The binder, an antibody Fv, covered a strand surface and the neighbouring loops of small ribosomal subunit protein bS6 from Chloroflexota. The strands offered mostly hydrophobic side chains, while a long loop presented backbone groups and basic residues. All structures and binding effects here were predicted by computation, and none was measured.

Target: MRVRNYELMYIIDPRAGGDEEYAAITDRVNGFITSAGATIADGEPLAPTGRRKLAYPIRHNSQDLTEGFYVFSQFQAEPQQIRVIERDIKLTESIMRYLLTVNE

Starting Fv: VH: EVQLVESGGGLVQPGGSLRLSCATSGYTSPFGWTHWMRQAPGKGLEWVAGIFPVLDEKSYADSVKGRFTISVDKSKNTLYLQMNSLRAEDTAVYYCAREIFERHNGKLVISLVWGQGTLVTVSS VL: DIQMTQSPSSLSASVGDRVTITCRASQDISKWLNWYQQKPGKAPKLLIYYASTLQSGVPSRFSGSGSGTDYTLTISSLQPEDFATYYCQQGYSLPYTFGAGTKVEIK

Predicted starting complex, target first:
């Protein structure tokens, strides 16, 4: 019953392909959020901007990667919805890392 | 509007210590890097240290490694730089800078907000 | 570390001139390139970020362009208040690095 504001950042594997694949991954994550019953704060998350070097390599699918595509999203959700959203993000192979925080 | 205000600069002798503070006002995302930059008199700009607060990940320029420590007090929204074993070449105006996230034409763009600086002078 | 080569190191220009300053990175920085203006005794002022996005409150005579390794700051019609030193800075990877600066002087 407690609806809270969340901020999500996730990093897409640069090997996922071109701009169409990054957009498809972003749309999939949007779908995880809305299908769980949560509300995206700005109507949609921010699209990836471009490759950025990581502060240190991230190991993903048995490779160390030095770049990633950052996506930022804000949404409103209840705690049980967060568990579903996080599960679905974790199952998305093209997402190398995500961070989720509550925004006061 | 995000604003950064540095404080804590001053005159210190070689080998001394000083702690700089950077108070942040306005909303900032937890997912942005926060930095210290510096500029020696008559010289160009140099990156000194950065922290990614949500993960407590820190990085330092080689010239300051082992002598400077960057940290954040999240409850006060304040960035710190602890400077030890100061040398004459550390004399500079020190700036804090914070990454902020903006939407431009449906794309994420990362801007960098700077403070106005605080002077550190390391001299006998 | 990514080296930023800025040119020219200085230039002389008159009010109304078109001024172009270039910055070359030692590797692809994916448009993570900022431009700053600095006047003597003052803090650096962000003009342009992410290669081409104009900072709020900055006059439209300033523009930025480029991709990959090559980036350009343009002042379309130089004004008296534009006489300053300009720096580029890559934000692609740590340590962030700056160009050596371009001093724009009155002719």

Numbering runs sequentially along each chain. Binder residues carry the label VH or VL, and unlabelled residues belong to the target. Each step mutated the parent, the best design up to that point.

## Step 1: Across the VH loops

VH Y27D/F52L/R103Y replaced a tyrosine touching E7 and N103, a phenylalanine against M9, and an arginine hydrogen-bonded to the E44 backbone. Predicted binding was greatly reduced. The variant could not be placed reliably on the target, and the three mutations could not be judged separately.

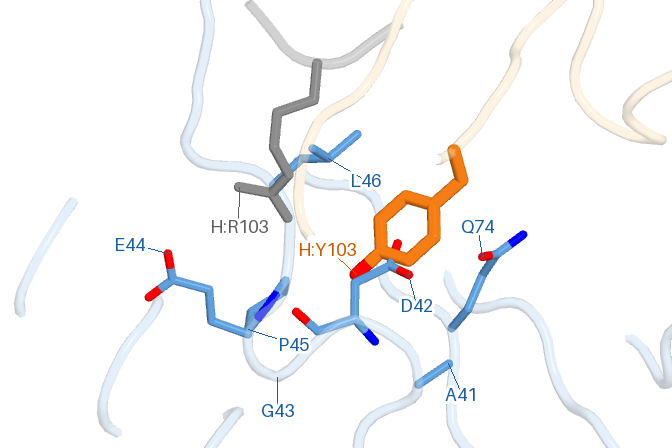
VH R103Y near target D42, E44 and L46, with the variant overlaid on the parent's pose (old side chain gray, new orange, target blue). Dashes in these pictures mark polar contacts in a single prediction; a bond that most other predictions lack is treated as absent in the text.

## Step 2: Neighbours in CDR-H3

In VH K107R/L108Q/V109I, the original lysine and valine only grazed A47 and T49, respectively, while the leucine lay against L46 and F72. Predicted affinity increased, and the variant became the parent.

VH R107 formed a salt bridge with D19 and a hydrogen bond to the P48 backbone. VH Q108 kept the packing, added V71, and hydrogen-bonded with A47, T49 and the F72 backbone. VH I109 remained peripheral. Better pairing with the target's backbone probably helped, although the mutations were not separated here.

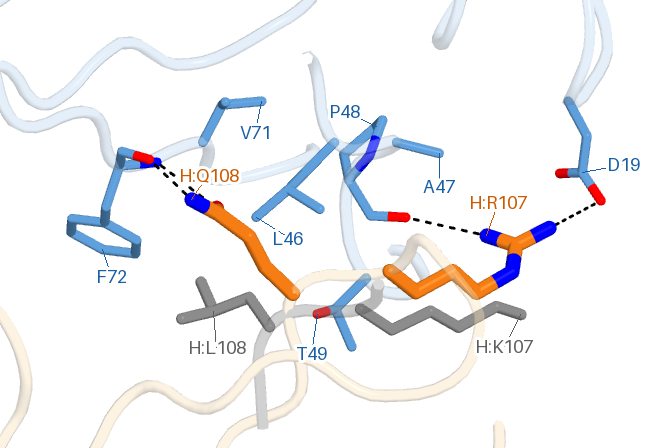
VH L108Q and K107R with target D19, A47, P48, T49 and F72.

## Step 3: The CDR-L1 tryptophan

VL W32R changed a tryptophan that rested on T49 and R52 and hydrogen-bonded to the R51 backbone. The variant was expected to be a much weaker binder. No dependable binding geometry emerged, plausibly because a broad ring had given way to a positive charge beside two target arginines.

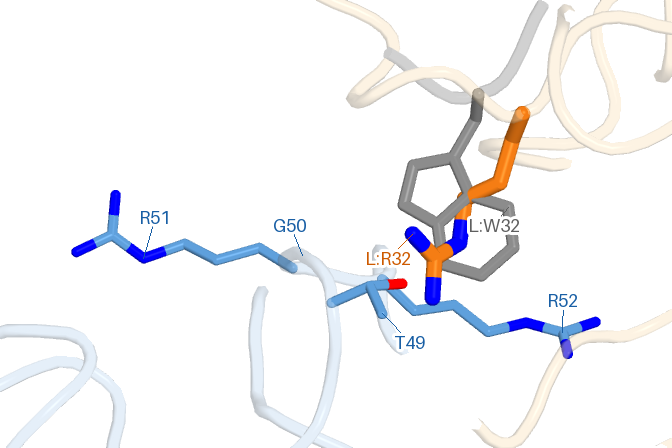
VL W32R beside target T49, G50, R51 and R52.

## Step 4: Mutations in both chains

VH F31N/R103Y was combined with VL D28W. The phenylalanine had contacted E7, L8, M9 and F72, the arginine E44 and L46, and the aspartate had paired with R51. Predicted affinity fell sharply, and the variant's placement was uncertain. Losing hydrophobic packing and charge pairs together may have been too costly.

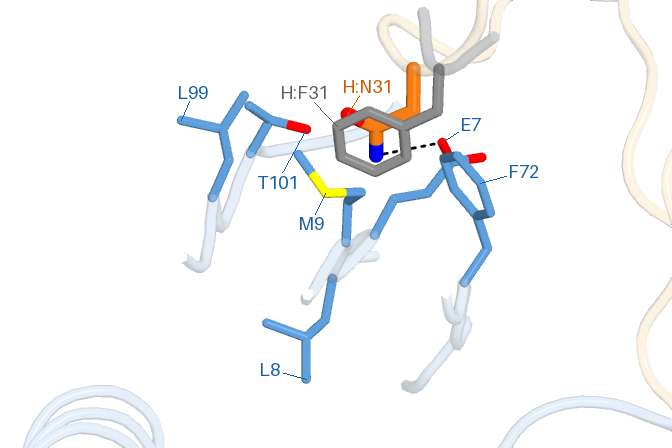
VH F31N among target E7, L8, M9 and F72.

## Step 5: Two VH phenylalanines

VH F31W/F52M altered the ring covering E7, L8, M9 and F72, along with a second ring on M9. Predicted binding was reduced. The tryptophan reached further, to L99, L100 and T101, and the methionine still met M9, but the salt bridges to D19 and R51 disappeared. Extra bulk may have shifted the fit elsewhere.

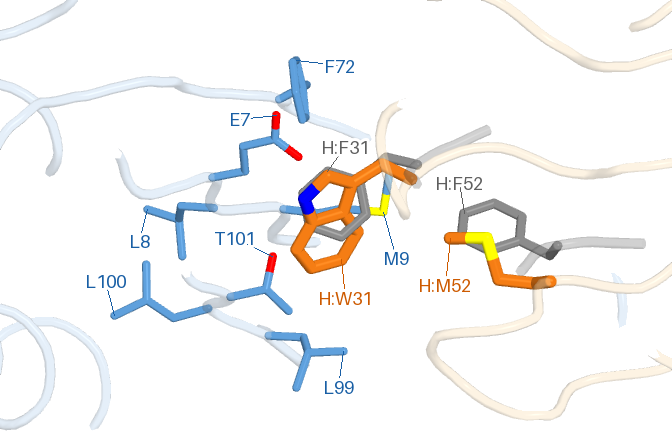
VH F31W and F52M with target E7, M9, F72 and L99.

## Step 6: The CDR-H3 glutamine

VH Q108I replaced the residue that packed against L46, V71 and F72 and hydrogen-bonded with A47, T49 and F72. This was expected to be a weaker binder. Isoleucine still touched L46 and F72 but made none of those hydrogen bonds. Like the original leucine, it lacked a polar side chain, suggesting that glutamine had contributed to the gain in step 2.

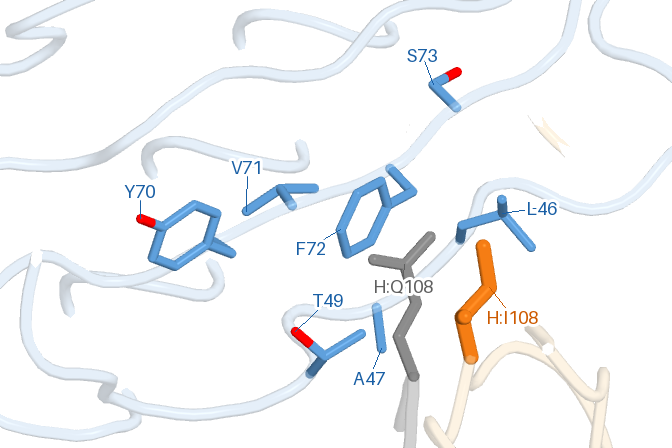
VH Q108I near target L46, A47, T49 and F72.

## Step 7: The CDR-L2 tyrosine

VL Y50N shortened a side chain that lay on T49 and hydrogen-bonded to the G50 backbone. Predicted binding was essentially unchanged, and the parent was kept. Asparagine retained the T49 contact without the hydrogen bond, and VH R107 lost its pairing with D19. Neither interaction appeared essential.

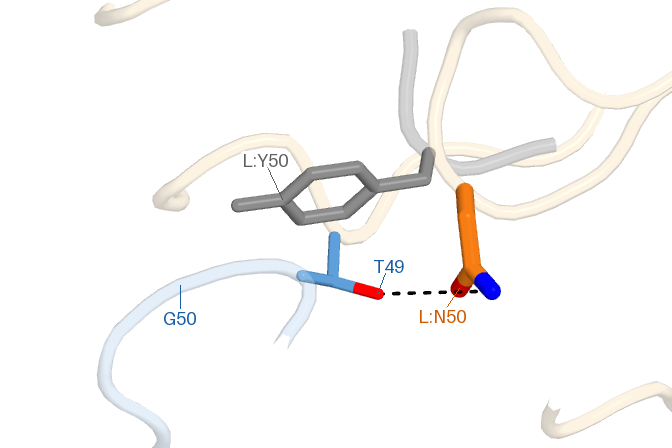
VL Y50N beside target T49 and G50.

## Step 8: CDR-H1 and CDR-H3

VH S29R/R103I removed a serine hydrogen-bonded to E7 and an arginine that paired with E44 and touched L46. Predicted affinity decreased greatly, and the model gave no trustworthy arrangement. Every variant lacking VH R103 had fared badly, hinting that its charge suited this acidic stretch, but each carried other mutations.

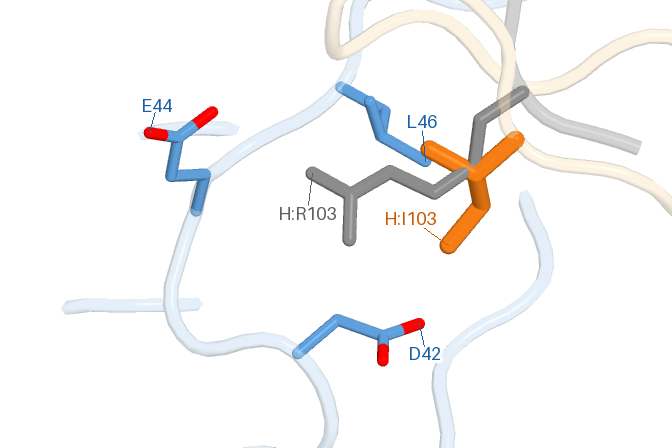
VH R103I near target D42, E44 and L46, overlaid on the parent's pose.

## Step 9: The CDR-L1 serine

VL S30A removed a hydroxyl from a residue hydrogen-bonded to the R51 backbone. Predicted binding was improved, and this design became the parent. Alanine packed against R51, while VH P30 gained contact with T101 and VH R107 with A47. A methyl group may have suited arginine's aliphatic stem and spared the cost of dehydrating a hydroxyl.

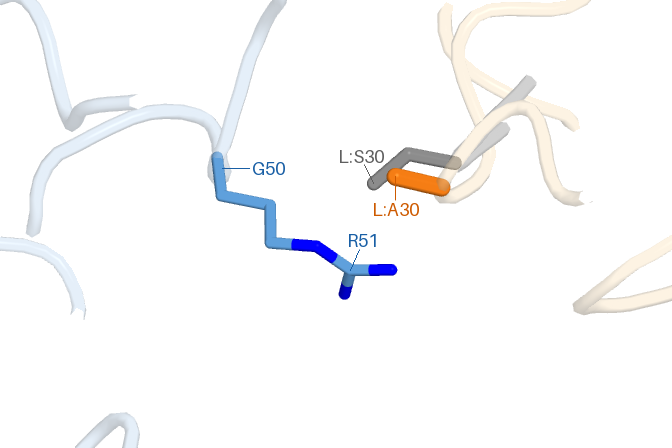
VL S30A next to target G50 and R51.

## Step 10: Both CDR3 loops

VH R107K accompanied VL G91D. The arginine had packed on A47 and T49 and bonded to the P48 and T49 backbone; the glycine's backbone had bonded to R52. A large drop in predicted affinity followed. Aspartate preserved the R52 bond, but lysine only brushed A47. The lost guanidinium bonds were a plausible cause, as was crowding at the former glycine.

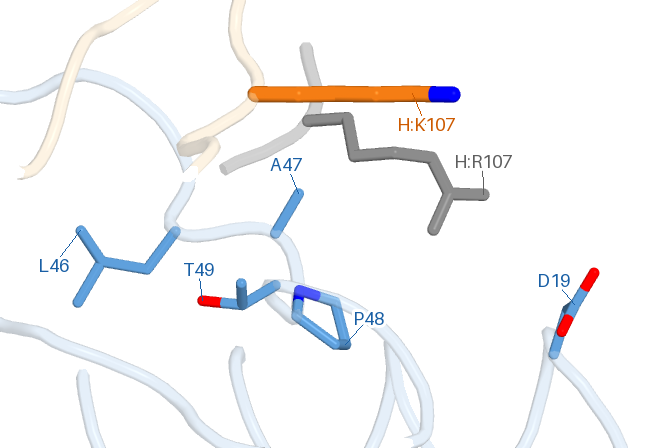
VH R107K beside target A47, P48 and T49.

## Step 11: Rings around target F72

VH F31Y/F101K changed two rings touching F72, the first also covering E7, L8, M9 and L99. Predicted binding was strongly reduced. Yet tyrosine added hydrogen bonds with E7, L99 and T101, and lysine formed a salt bridge with E7. The contacts did not explain the loss, though burying polar groups on a hydrophobic patch could have been costly.

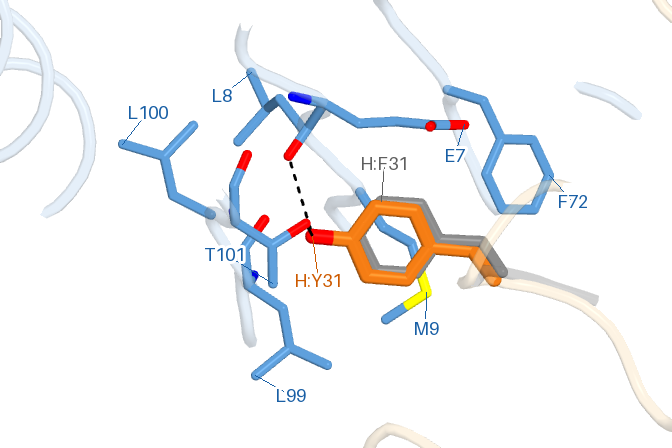
VH F31Y among target E7, M9, F72, L99 and T101.

## Step 12: The CDR-H2 phenylalanine

VH F52M, now on its own, replaced the ring against M9. Predicted affinity decreased. Methionine hardly reached M9, suggesting that a rigid ring filled this space better. This mutation could therefore also have contributed to the loss in step 5.

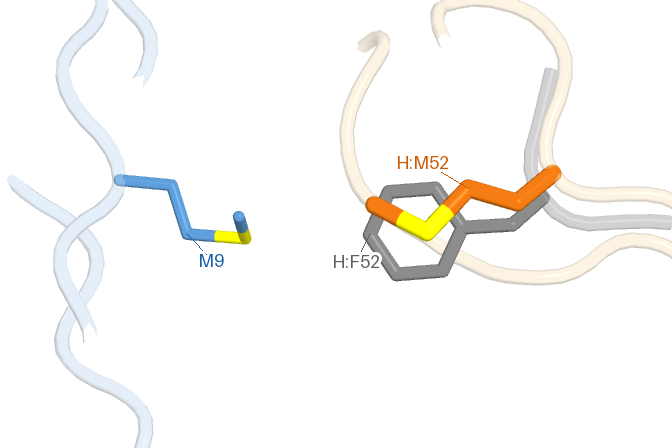
VH F52M facing target M9.

## Step 13: CDR-H1 and CDR-L2

VH T28V was paired with VL Y50W. The threonine had skimmed N103, while the tyrosine packed on T49 and G50 and bonded to the T49 backbone. The result was expected to be a stronger binder and became the parent.

Valine made no persistent contact, tryptophan packed on T49, and VH Y27 gained contacts with E7 and F72. A resettled CDR-H1 or the larger ring might have helped, but neither mutation was tested alone.

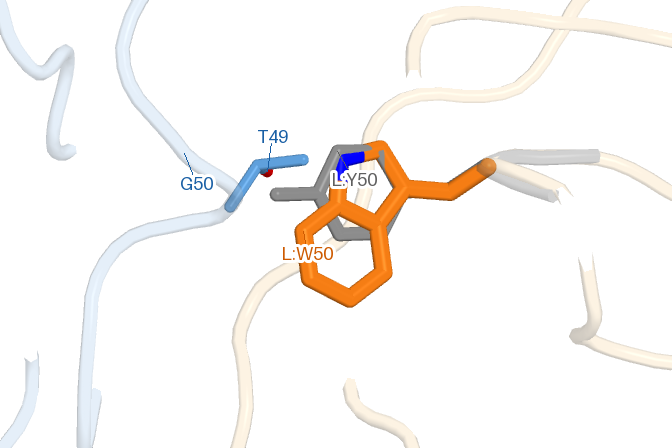
VL Y50W beside target T49 and G50.

## Step 14: The CDR-H2 leucine

VH L55Q put an amide in place of a leucine touching L99. Predicted binding was reduced. Glutamine still reached L99, but VH Y27 lost its packing on F72 and Q74. A nonpolar partner probably suited the target's leucine better.

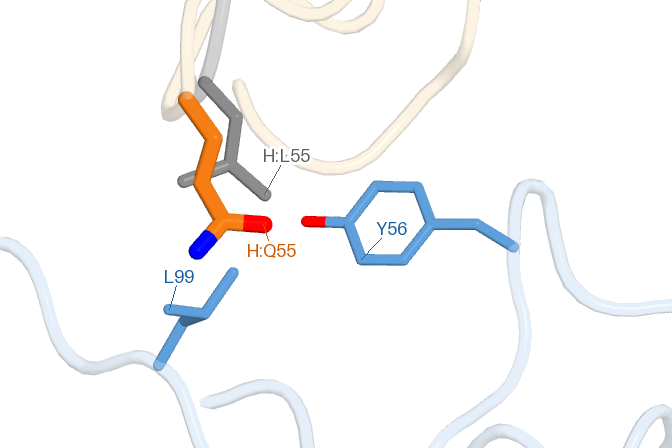
VH L55Q near target Y56 and L99.

## Step 15: The base of CDR-H3

VH E99P replaced the glutamate that formed a salt bridge with R52. Predicted affinity dropped steeply, leaving no credible docked structure. Proline removed the countercharge and may also have distorted the loop.

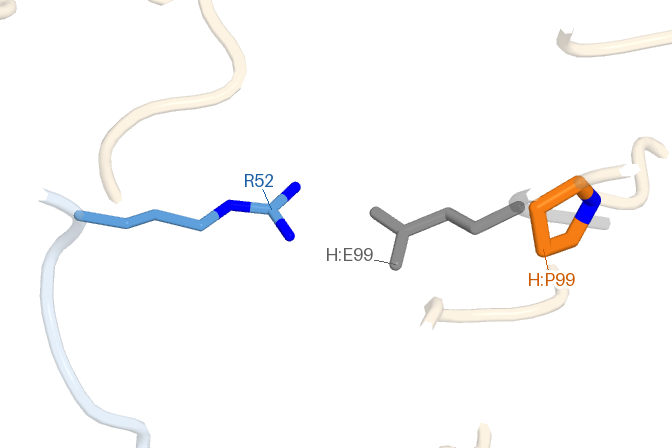
VH E99P near target R52, overlaid on the parent's pose.

## Step 16: The CDR3 loops revisited

VH R107Y/I109L was combined with VL G91D. The arginine had engaged D19, P48 and T49, the isoleucine had grazed T49, and the glycine had bonded to R52. The variant was expected to bind more weakly.

Aspartate gained a salt bridge with R52, leucine stayed marginal, and tyrosine packed only on A47. As in step 10, the loss of arginine's hydrogen bonds could not be separated from the effect of VL G91D.

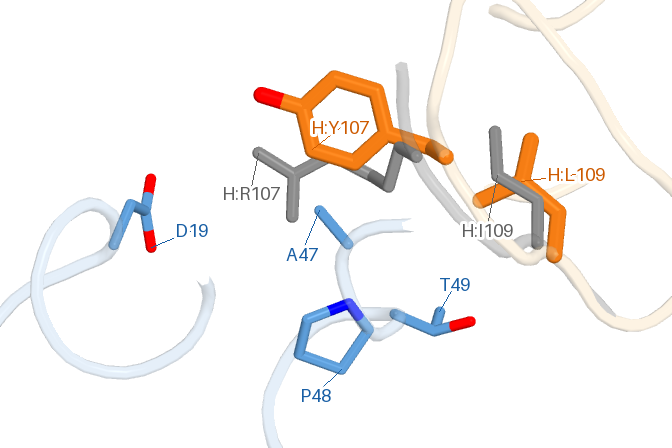
VH R107Y and I109L with target D19, A47, P48 and T49.

## Step 17: Partners of the target arginines

VH E99D and VL D28N/Y96F altered, respectively, a salt bridge to R52, a salt bridge to R51 and a hydrogen bond to R52. Predicted binding was greatly reduced. The shorter acid still paired with R52, but asparagine lost R51 and phenylalanine scarcely touched R52. Even conservative changes, taken together, apparently weakened this polar network.

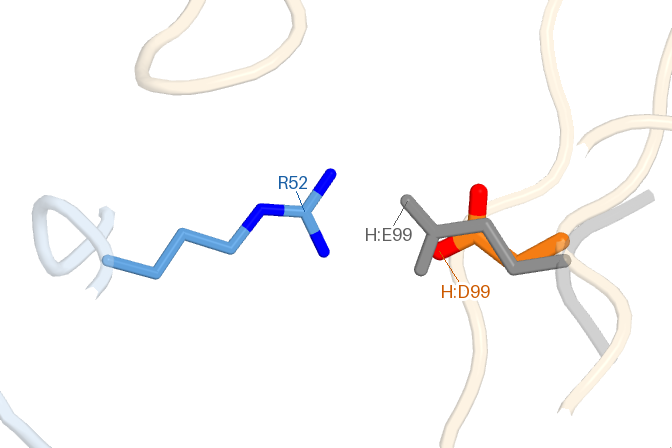
VH E99D facing target R52.

## The resulting design

The best design came from step 13 and carried VH T28V/K107R/L108Q/V109I with VL S30A/Y50W. Its predicted binding was far better than that of the starting Fv, although confidence in the modelled interface was only moderate.

Final Fv: VH: EVQLVESGGGLVQPGGSLRLSCATSGYVSPFGWTHWMRQAPGKGLEWVAGIFPVLDEKSYADSVKGRFTISVDKSKNTLYLQMNSLRAEDTAVYYCAREIFERHNGRQIISLVWGQGTLVTVSS VL: DIQMTQSPSSLSASVGDRVTITCRASQDIAKWLNWYQQKPGKAPKLLIYWASTLQSGVPSRFSGSGSGTDYTLTISSLQPEDFATYYCQQGYSLPYTFGAGTKVEIK

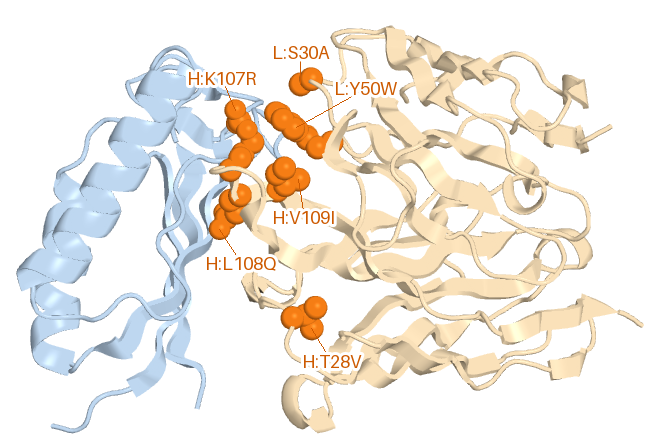
The final complex, with the target pale blue, the binder pale orange and side chains that differ from the start as orange spheres.

## What the predictions favored

On the strand surface around M9, F72 and L99, the predictions favored hydrophobic partners: phenylalanine at VH 31, 52 and 101, and leucine at VH 55. Along A47 to T49, they favored hydrogen bonding, with glutamine at VH 108 and probably arginine at VH 107. Arginine at VH 103 faced the acidic D42 and E44. Around R51 and R52, they favored acids at VH 99 and VL 28, tryptophan at VL 32, tyrosine at VL 96 and alanine at VL 30. VL 50 was more permissive.

Support was clearest at the positions mutated singly. The changes to avoid were polar groups on the hydrophobic patch, methionine at VH 52, positive charge at VL 32 and loss of the partners of R52. Additional contacts alone did not ensure better predicted binding.